The target is an archaeal protein containing a DUF91 domain, and the binder is a nanobody of 126 residues. The site combines a helix, a strand and neighboring loops. Every structure and outcome here is a computed prediction, and none comes from an experiment.

Target sequence: MAERRYIVRYPHMGPEESRIWHKFLAMTSLRFIRIEYDVRVGTGFIPKWLEEEYKTKLELYNKGLISRKELELTEATIKSVSALTKLRIDAVGETEREIWIFEVKPRAGRSALGQLESYYFWFIRQRRPTKPVRLACVCYEVDPNLEPIFASKGIRIFKVPK

Starting nanobody: QVQLVESGGGLVQPGGSLRLSCAASGSGGIVLKRGWYRQAPGKQRELVAHINVYGYTNYADSVKGRFTISRDNAKNTVYLQMNSLKPEDTAVYYCNEYVLKLNPSSGSISTVYDSWGQGTQVTVSS

A model of the two together, with the target as the first chain:
Amino acid sequence: MAERRYIVRYPHMGPEESRIWHKFLAMTSLRFIRIEYDVRVGTGFIPKWLEEEYKTKLELYNKGLISRKELELTEATIKSVSALTKLRIDAVGETEREIWIFEVKPRAGRSALGQLESYYFWFIRQRRPTKPVRLACVCYEVDPNLEPIFASKGIRIFKVPK
Amino acid sequence: QVQLVESGGGLVQPGGSLRLSCAASGSGGIVLKRGWYRQAPGKQRELVAHINVYGYTNYADSVKGRFTISRDNAKNTVYLQMNSLKPEDTAVYYCNEYVLKLNPSSGSISTVYDSWGQGTQVTVSS
Repeated sequence: MAERRYIVRYPHMGPEESRIWHKFLAMTSLRFIRIEYDVRVGTGFIPKWLEEEYKTKLELYNKGLISRKELELTEATIKSVSALTKLRIDAVGETEREIWIFEVKPRAGRSALGQLESYYFWFIRQRRPTKPVRLACVCYEVDPNLEPIFASKGIRIFKVPK
Repeated sequence: QVQLVESGGGLVQPGGSLRLSCAASGSGGIVLKRGWYRQAPGKQRELVAHINVYGYTNYADSVKGRFTISRDNAKNTVYLQMNSLKPEDTAVYYCNEYVLKLNPSSGSISTVYDSWGQGTQVTVSS
């Protein structure tokens, strides 16, 4: 790839995050076999008006006043809307021995910490992986106040050069 | 799609030098790293050296200071200069590419895989 002709863009990543991620993939000793981007975890949520619509439609269905297909349309809408409010993991990389959950940020700070812990909670419960799961942030730099906290929680920091 | 062709192996006396070449033809994705692994009889295949797309190099401890990886982008070729060879360097040397293939239809998944050459024998013996 010519350096100025192609910029690799990764799903759900902006240009700077894509640059960080691309450098990481080129430099890391980790041997990934597959990488999944924009991994949705959690339950999501729906607005109250849609909850009430479903309650009404379910009641009408139970009374025989609307069809099963009509109820299913509202159920499909709920599924779609809740997916939009799920948590979104930047990247999940699988090696032969482990699964890694990644957050990509120019600077690893408080938000990366909270995001990674939230991702881990739901990923374990929903995906039920058989390999150990590791957490990491890929970044240019880390907030020195948070570095001991990342370490104490076993969260790996992968720094890449600017 | 990608074919990797090694050359430059052979028999050499201890303390001698060899230069391995690996020419790549075709393209199947974004080549993140290029380099060399080796496998001695009865041992696992191990990294010798690689050079990434940004030009950074990495060497096994056992070869640092003796081996040098380089590349010629115009010829799509990577080289391994091996100096001060020891009997312990005797192995089949494999050219390797670590490739990222983005799936245009999927968008959310990429495959990362190794491509391997056939191997070239290096024997260091008096």

Numbering runs sequentially along each chain, without an antibody scheme. The nanobody's CDR1 and CDR2 lie mainly against the target helix around A26, while CDR3 follows the target strand from I33 to Y37. Each step edits the best design so far and is compared with it.

Step 1 is S110->N in CDR3, where the serine's backbone hydrogen-bonds to that of target I35. The predicted effect is negative, and the edit is dropped. No reliable binding pose emerges, perhaps because a larger polar side chain fits poorly beside the paired backbones.

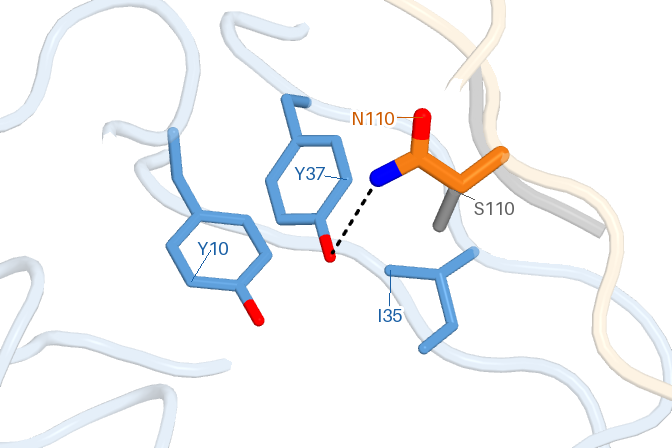
S110->N near target Y10, I35 and Y37, with the old side chain gray, the new one orange and target residues blue. Dashes in these pictures mark polar contacts in a single prediction; only those that persist from model to model count as bonds in the text.

Step 2 combines K33->E/S108->N. In CDR1, K33 touches target A26, hydrogen-bonds to the backbone of target T28 and sits near the like-charged target R31. In CDR3, S108 pairs its backbone with target Y37. The pair is computed to be strongly unfavorable and is discarded. The complex cannot be placed with confidence, although glutamate might seem a natural partner for arginine. Losing the lysine's hydrogen bond is one possible cause.

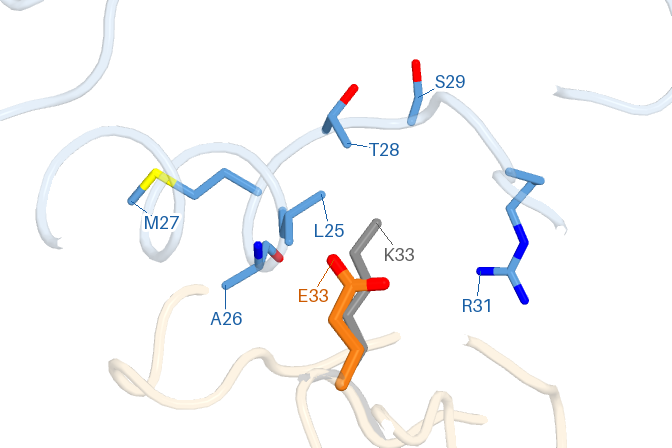
K33->E overlaid on the earlier pose, near target A26, T28 and R31.

Step 3 tries S108->F/D114->R. Besides the serine's backbone link to target Y37, this involves CDR3's salt bridge from D114 to target R31. The predicted effect is negative, so neither edit stays. The pose is uncertain. Replacing an attractive charge pair with two arginines could explain this, but the phenylalanine may contribute.

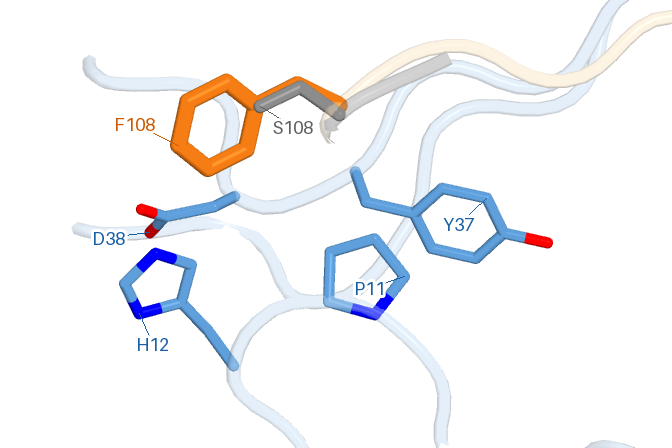
S108->F beside target P11, Y37 and D38.

Step 4 makes L32->V/K33->M/Y54->D. All three residues meet target A26; L32 also reaches target L25, K33 the backbone of target T28, and Y54 of CDR2 target H22 and K23. The set is computed to be highly unfavorable and is rejected. No dependable pose remains, plausibly because so much of the grip on the helix changes at once.

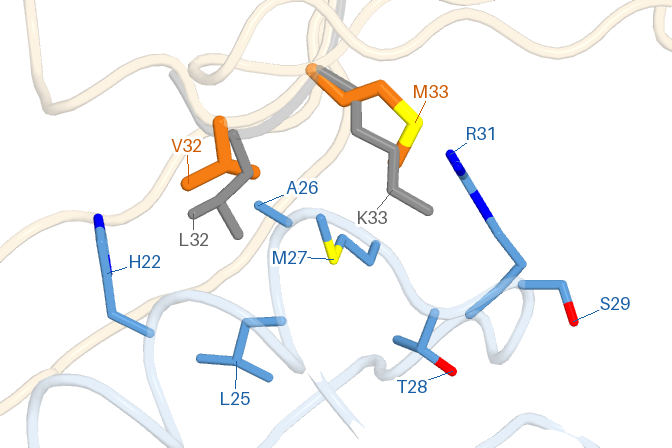
L32->V and K33->M overlaid on the earlier pose, near target L25, A26 and T28.

Step 5 takes Y54->M alone, replacing the ring that rests on target H22, K23 and A26. Here the predicted effect is strongly negative, and tyrosine stays. The binding arrangement is again unresolved, suggesting that a flexible hydrophobic chain cannot stand in for a broad, flat ring on this helix.

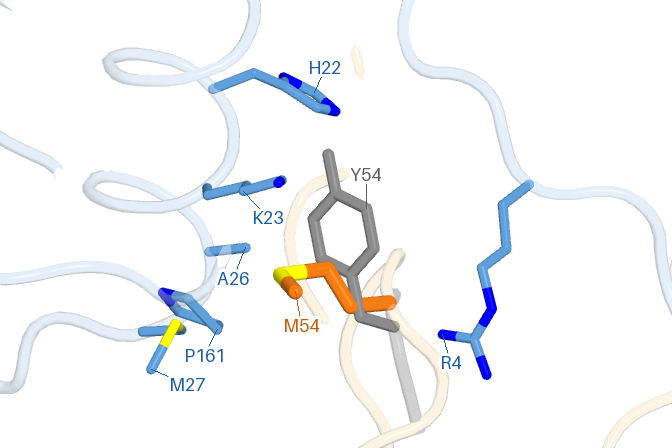
Y54->M near target H22, K23 and A26.

Step 6 is V112->F in CDR3. The valine lies against target F32 and I35 and shares a backbone hydrogen bond with target I33. This edit is computed to be favorable and is carried forward. The phenylalanine keeps both packing partners and adds target L25, though the backbone bond is no longer seen, while nanobody S110 gains packing against target Y37. The ring probably fills hydrophobic space between helix and strand that valine leaves open.

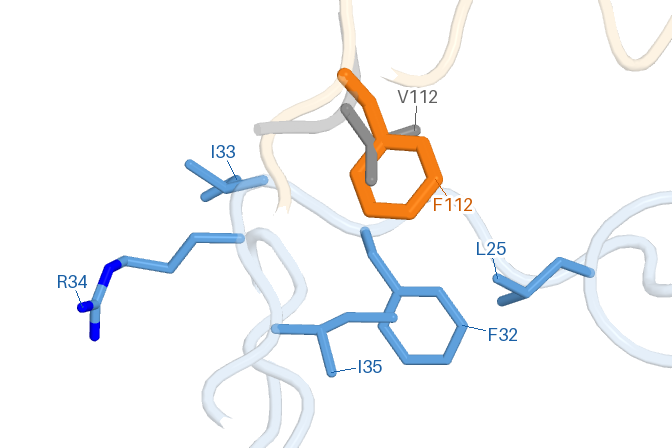
V112->F among target L25, F32 and I35.

Step 7 introduces Y98->P, where the CDR3 tyrosine leans on target R31. Its predicted effect is negative, and it is not kept. Proline makes no lasting contact with the target, and nanobody L102 shifts from target Y10 to P11. The likely cost is the loss of a ring against the arginine, perhaps with some backbone strain.

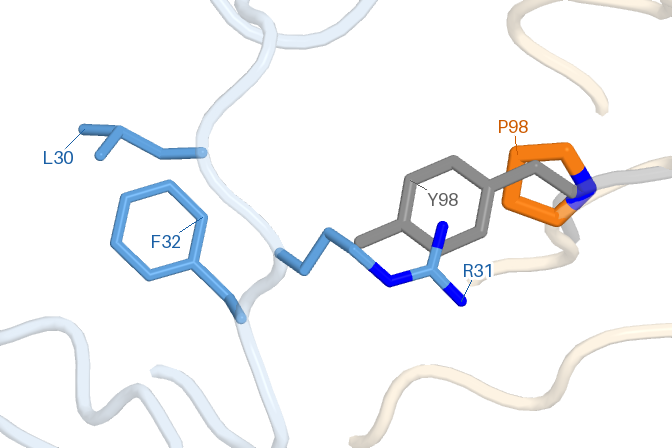
Y98->P near target L30, R31 and F32.

Step 8 pairs L32->A/N96->E. The leucine covers target L25 and A26, whereas N96 in CDR3 has no regular partner on the target. The combination is computed to be very unfavorable and is dropped. No convincing pose is found. Alanine may leave the hydrophobic patch uncovered, though the added charge could also matter.

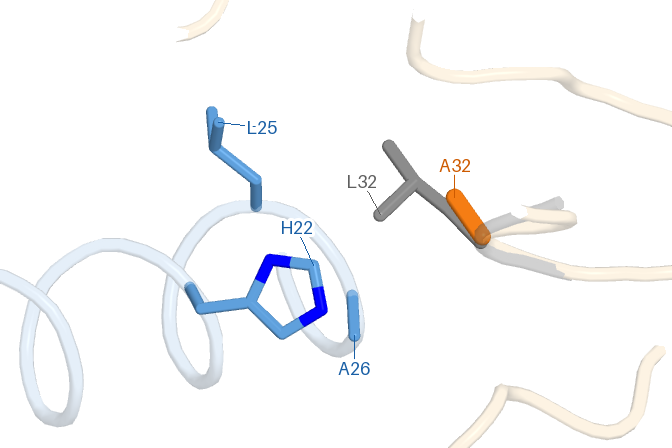
L32->A overlaid on the earlier pose, near target H22, L25 and A26.

Step 9 tests N96->Q/S110->W. N96 has no stable target contact, while S110 pairs with the backbone of target I35 and both touches and hydrogen-bonds to target Y37. The predicted effect is negative, and both edits are set aside. Glutamine stays clear of the target. Tryptophan keeps the backbone bond and rests on target P11 and Y37, but nanobody L100 and L102 lose target Y10, and nanobody F112 loses target L25. The bulky ring seems to displace its neighbors.

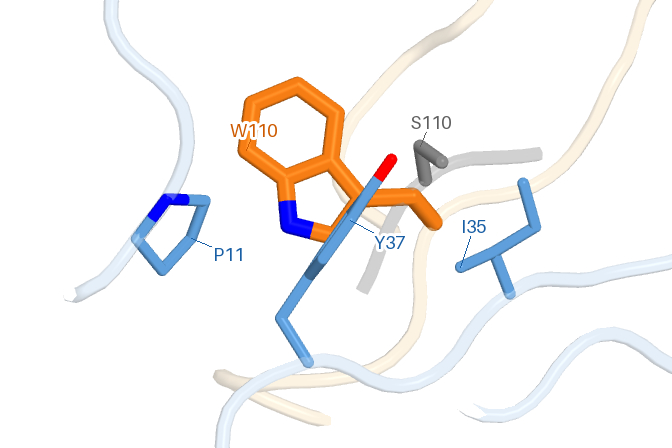
S110->W beside target P11, I35 and Y37.

Step 10 is Y56->F/S108->Q. In CDR2, Y56 contacts target M27 and P161, and S108 has its backbone bond to target Y37. The predicted effect is about neutral, so the best design so far stands. Phenylalanine retains only target P161, while glutamine keeps the backbone bond and reaches target P11. Either both edits matter little or their effects cancel.

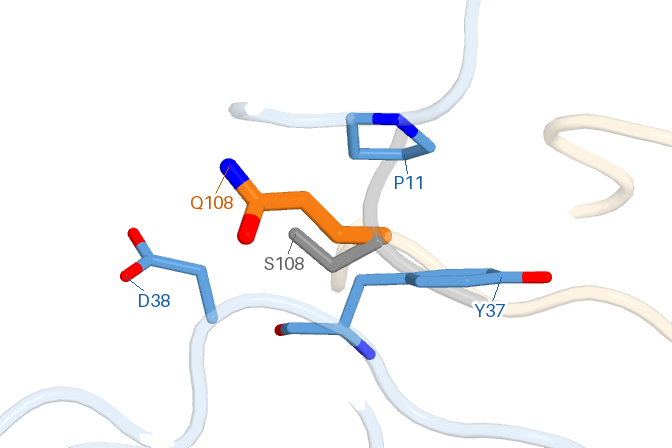
S108->Q near target P11, Y37 and D38.

Step 11 brings together K33->T/G107->Y/S108->T. K33 bonds to the backbone of target T28, G107 in CDR3 grazes target P11, and S108 pairs with target Y37. The trio is computed to be strongly unfavorable and is abandoned. Without a trustworthy pose the cause is unclear: the lysine's bond may be missed, or the loop may be crowded.

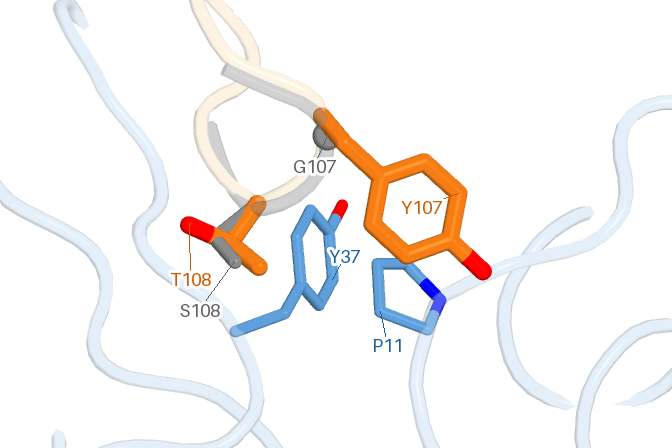
G107->Y and S108->T beside target P11 and Y37.

Step 12 makes the single edit S108->G, at the residue whose backbone binds target Y37. The predicted effect is positive, and glycine joins the best design so far. The same hydrogen bond persists and nothing is added, so the contacts do not explain the gain. Glycine may let the loop bend more comfortably.

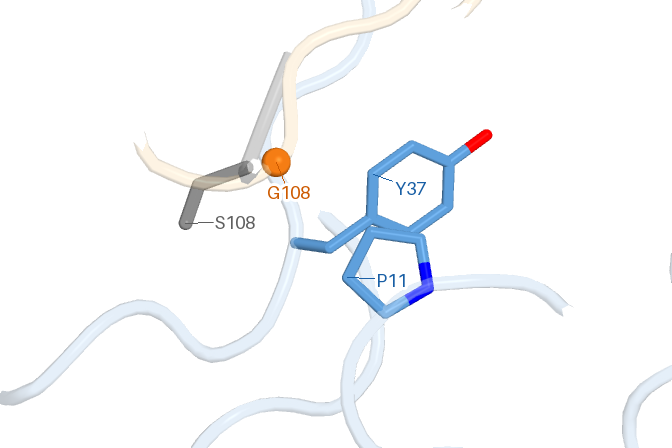
S108->G near target P11 and Y37.

Step 13 edits CDR3 with L100->F/L102->F/S110->A. Both leucines touch target Y10, and L102 also meets target P11 and Y37. S110 bonds to the backbone of target I35 and to target Y37, which it also lies against. The set is computed to be favorable, and all three edits are kept. The rings inherit the leucines' partners, and alanine retains only the bond to target I35. Nanobody Y98 and F112 regain hydrogen bonds to the backbones of target F32 and I33, respectively. Broader rings beside a small residue may fit this aromatic patch better, but no single edit can be credited.

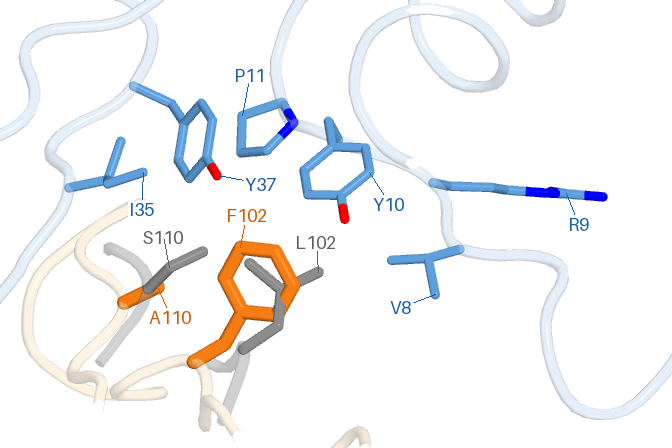
L102->F and S110->A near target Y10, P11, I35 and Y37.

Step 14 tries I30->V/Y98->R/F100->M. In CDR1, I30 touches target V8. Y98 lies on target R31 and bonds to the backbone of target F32, and F100 rests on target Y10. Together their predicted effect is negative, and none is retained. These contacts survive and methionine adds target L25, but nanobody L32 loses target A26 and nanobody Y56 loses target M27. The new arginine sits close to target R31, making repulsion a plausible contributor.

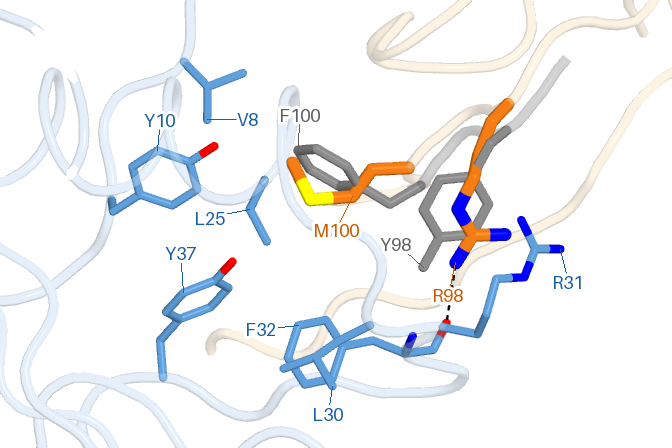
Y98->R and F100->M near target Y10, L25, R31 and F32.

Step 15 is L32->I/F112->V. L32 contacts target L25 and A26, and F112 now spans target L25 and F32 through I35. The pair is computed to be markedly unfavorable and is rejected. No clear pose results. Reversing step 6 probably costs packing, but the starting design holds a pose with valine there, so isoleucine's different branching may also hurt.

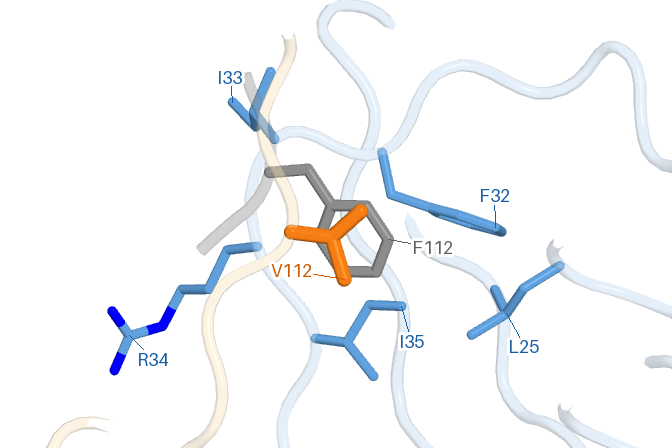
F112->V near target L25, F32 and I35.

Step 16 makes V99->Y/S105->G, at two CDR3 positions with no consistent target contact. The predicted effect is positive, and both edits are adopted. Neither new residue engages the target. However, nanobody framework Y37 recovers a hydrogen bond to target R31, and nanobody K33 no longer sits close to that arginine. Any benefit is probably indirect, through the shape of the loop.

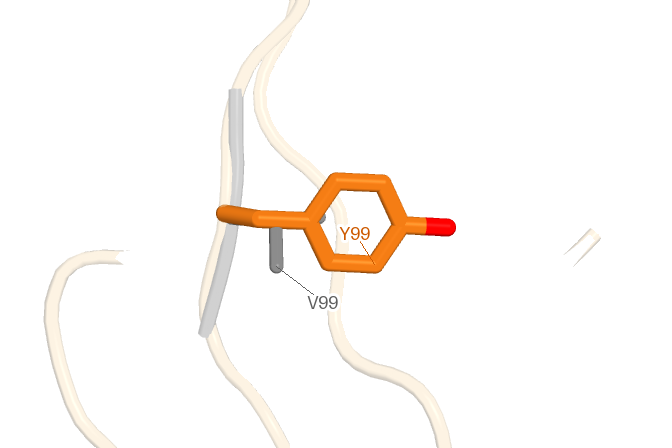
V99->Y, with no target residue close enough to be drawn.

Step 17 is G108->N, where the glycine's backbone pairs with target Y37. Binding is computed to be essentially unchanged, and glycine stays. Asparagine keeps the pairing, adds a side-chain bond to the same backbone and touches target P11, without a net gain. Its tolerance here points to K33->E as the likelier problem in step 2.

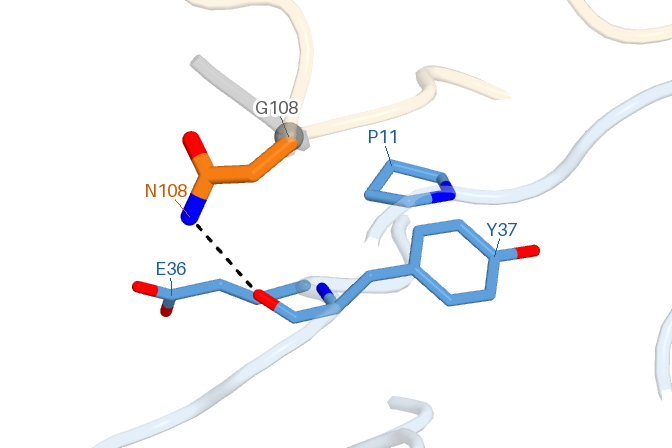
G108->N near target P11, E36 and Y37.

The best design overall comes from step 16 and carries V99->Y/L100->F/L102->F/S105->G/S108->G/S110->A/V112->F. Its predicted binding is far better than that of the start, and its interface is modelled with confidence.

Final nanobody: QVQLVESGGGLVQPGGSLRLSCAASGSGGIVLKRGWYRQAPGKQRELVAHINVYGYTNYADSVKGRFTISRDNAKNTVYLQMNSLKPEDTAVYYCNEYYFKFNPGSGGIATFYDSWGQGTQVTVSS

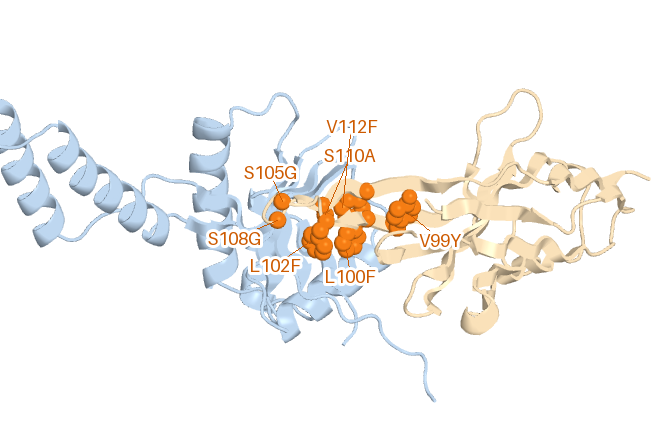
The whole final complex, with the target pale blue, the nanobody pale orange and side chains that differ from the start as orange spheres.

For this target, the predictions favor a CDR3 that pairs its backbone with the strand at target I33, I35 and Y37. Nanobody position 112 does better with phenylalanine, which reaches target L25, F32 and I35. Position 110 appears to need a small side chain, so asparagine and tryptophan are best avoided. Position 108 prefers glycine to serine but tolerates asparagine. Phenylalanines at nanobody positions 100 and 102 suit the patch around target Y10, and the non-contacting Y99 and G105 are worth keeping, though each was favored only as part of a group.

On the target helix, the predictions favor keeping nanobody Y54, L32 and K33. The case for the tyrosine is the most direct, since the other two were changed only in combinations. Around target R31, they favor the nanobody's ring at Y98, hydrogen bond from Y37 and negative charge at D114. Avoid proline at nanobody position 98, and be wary of adding positive charge at 98 or 114, next to the target's arginine.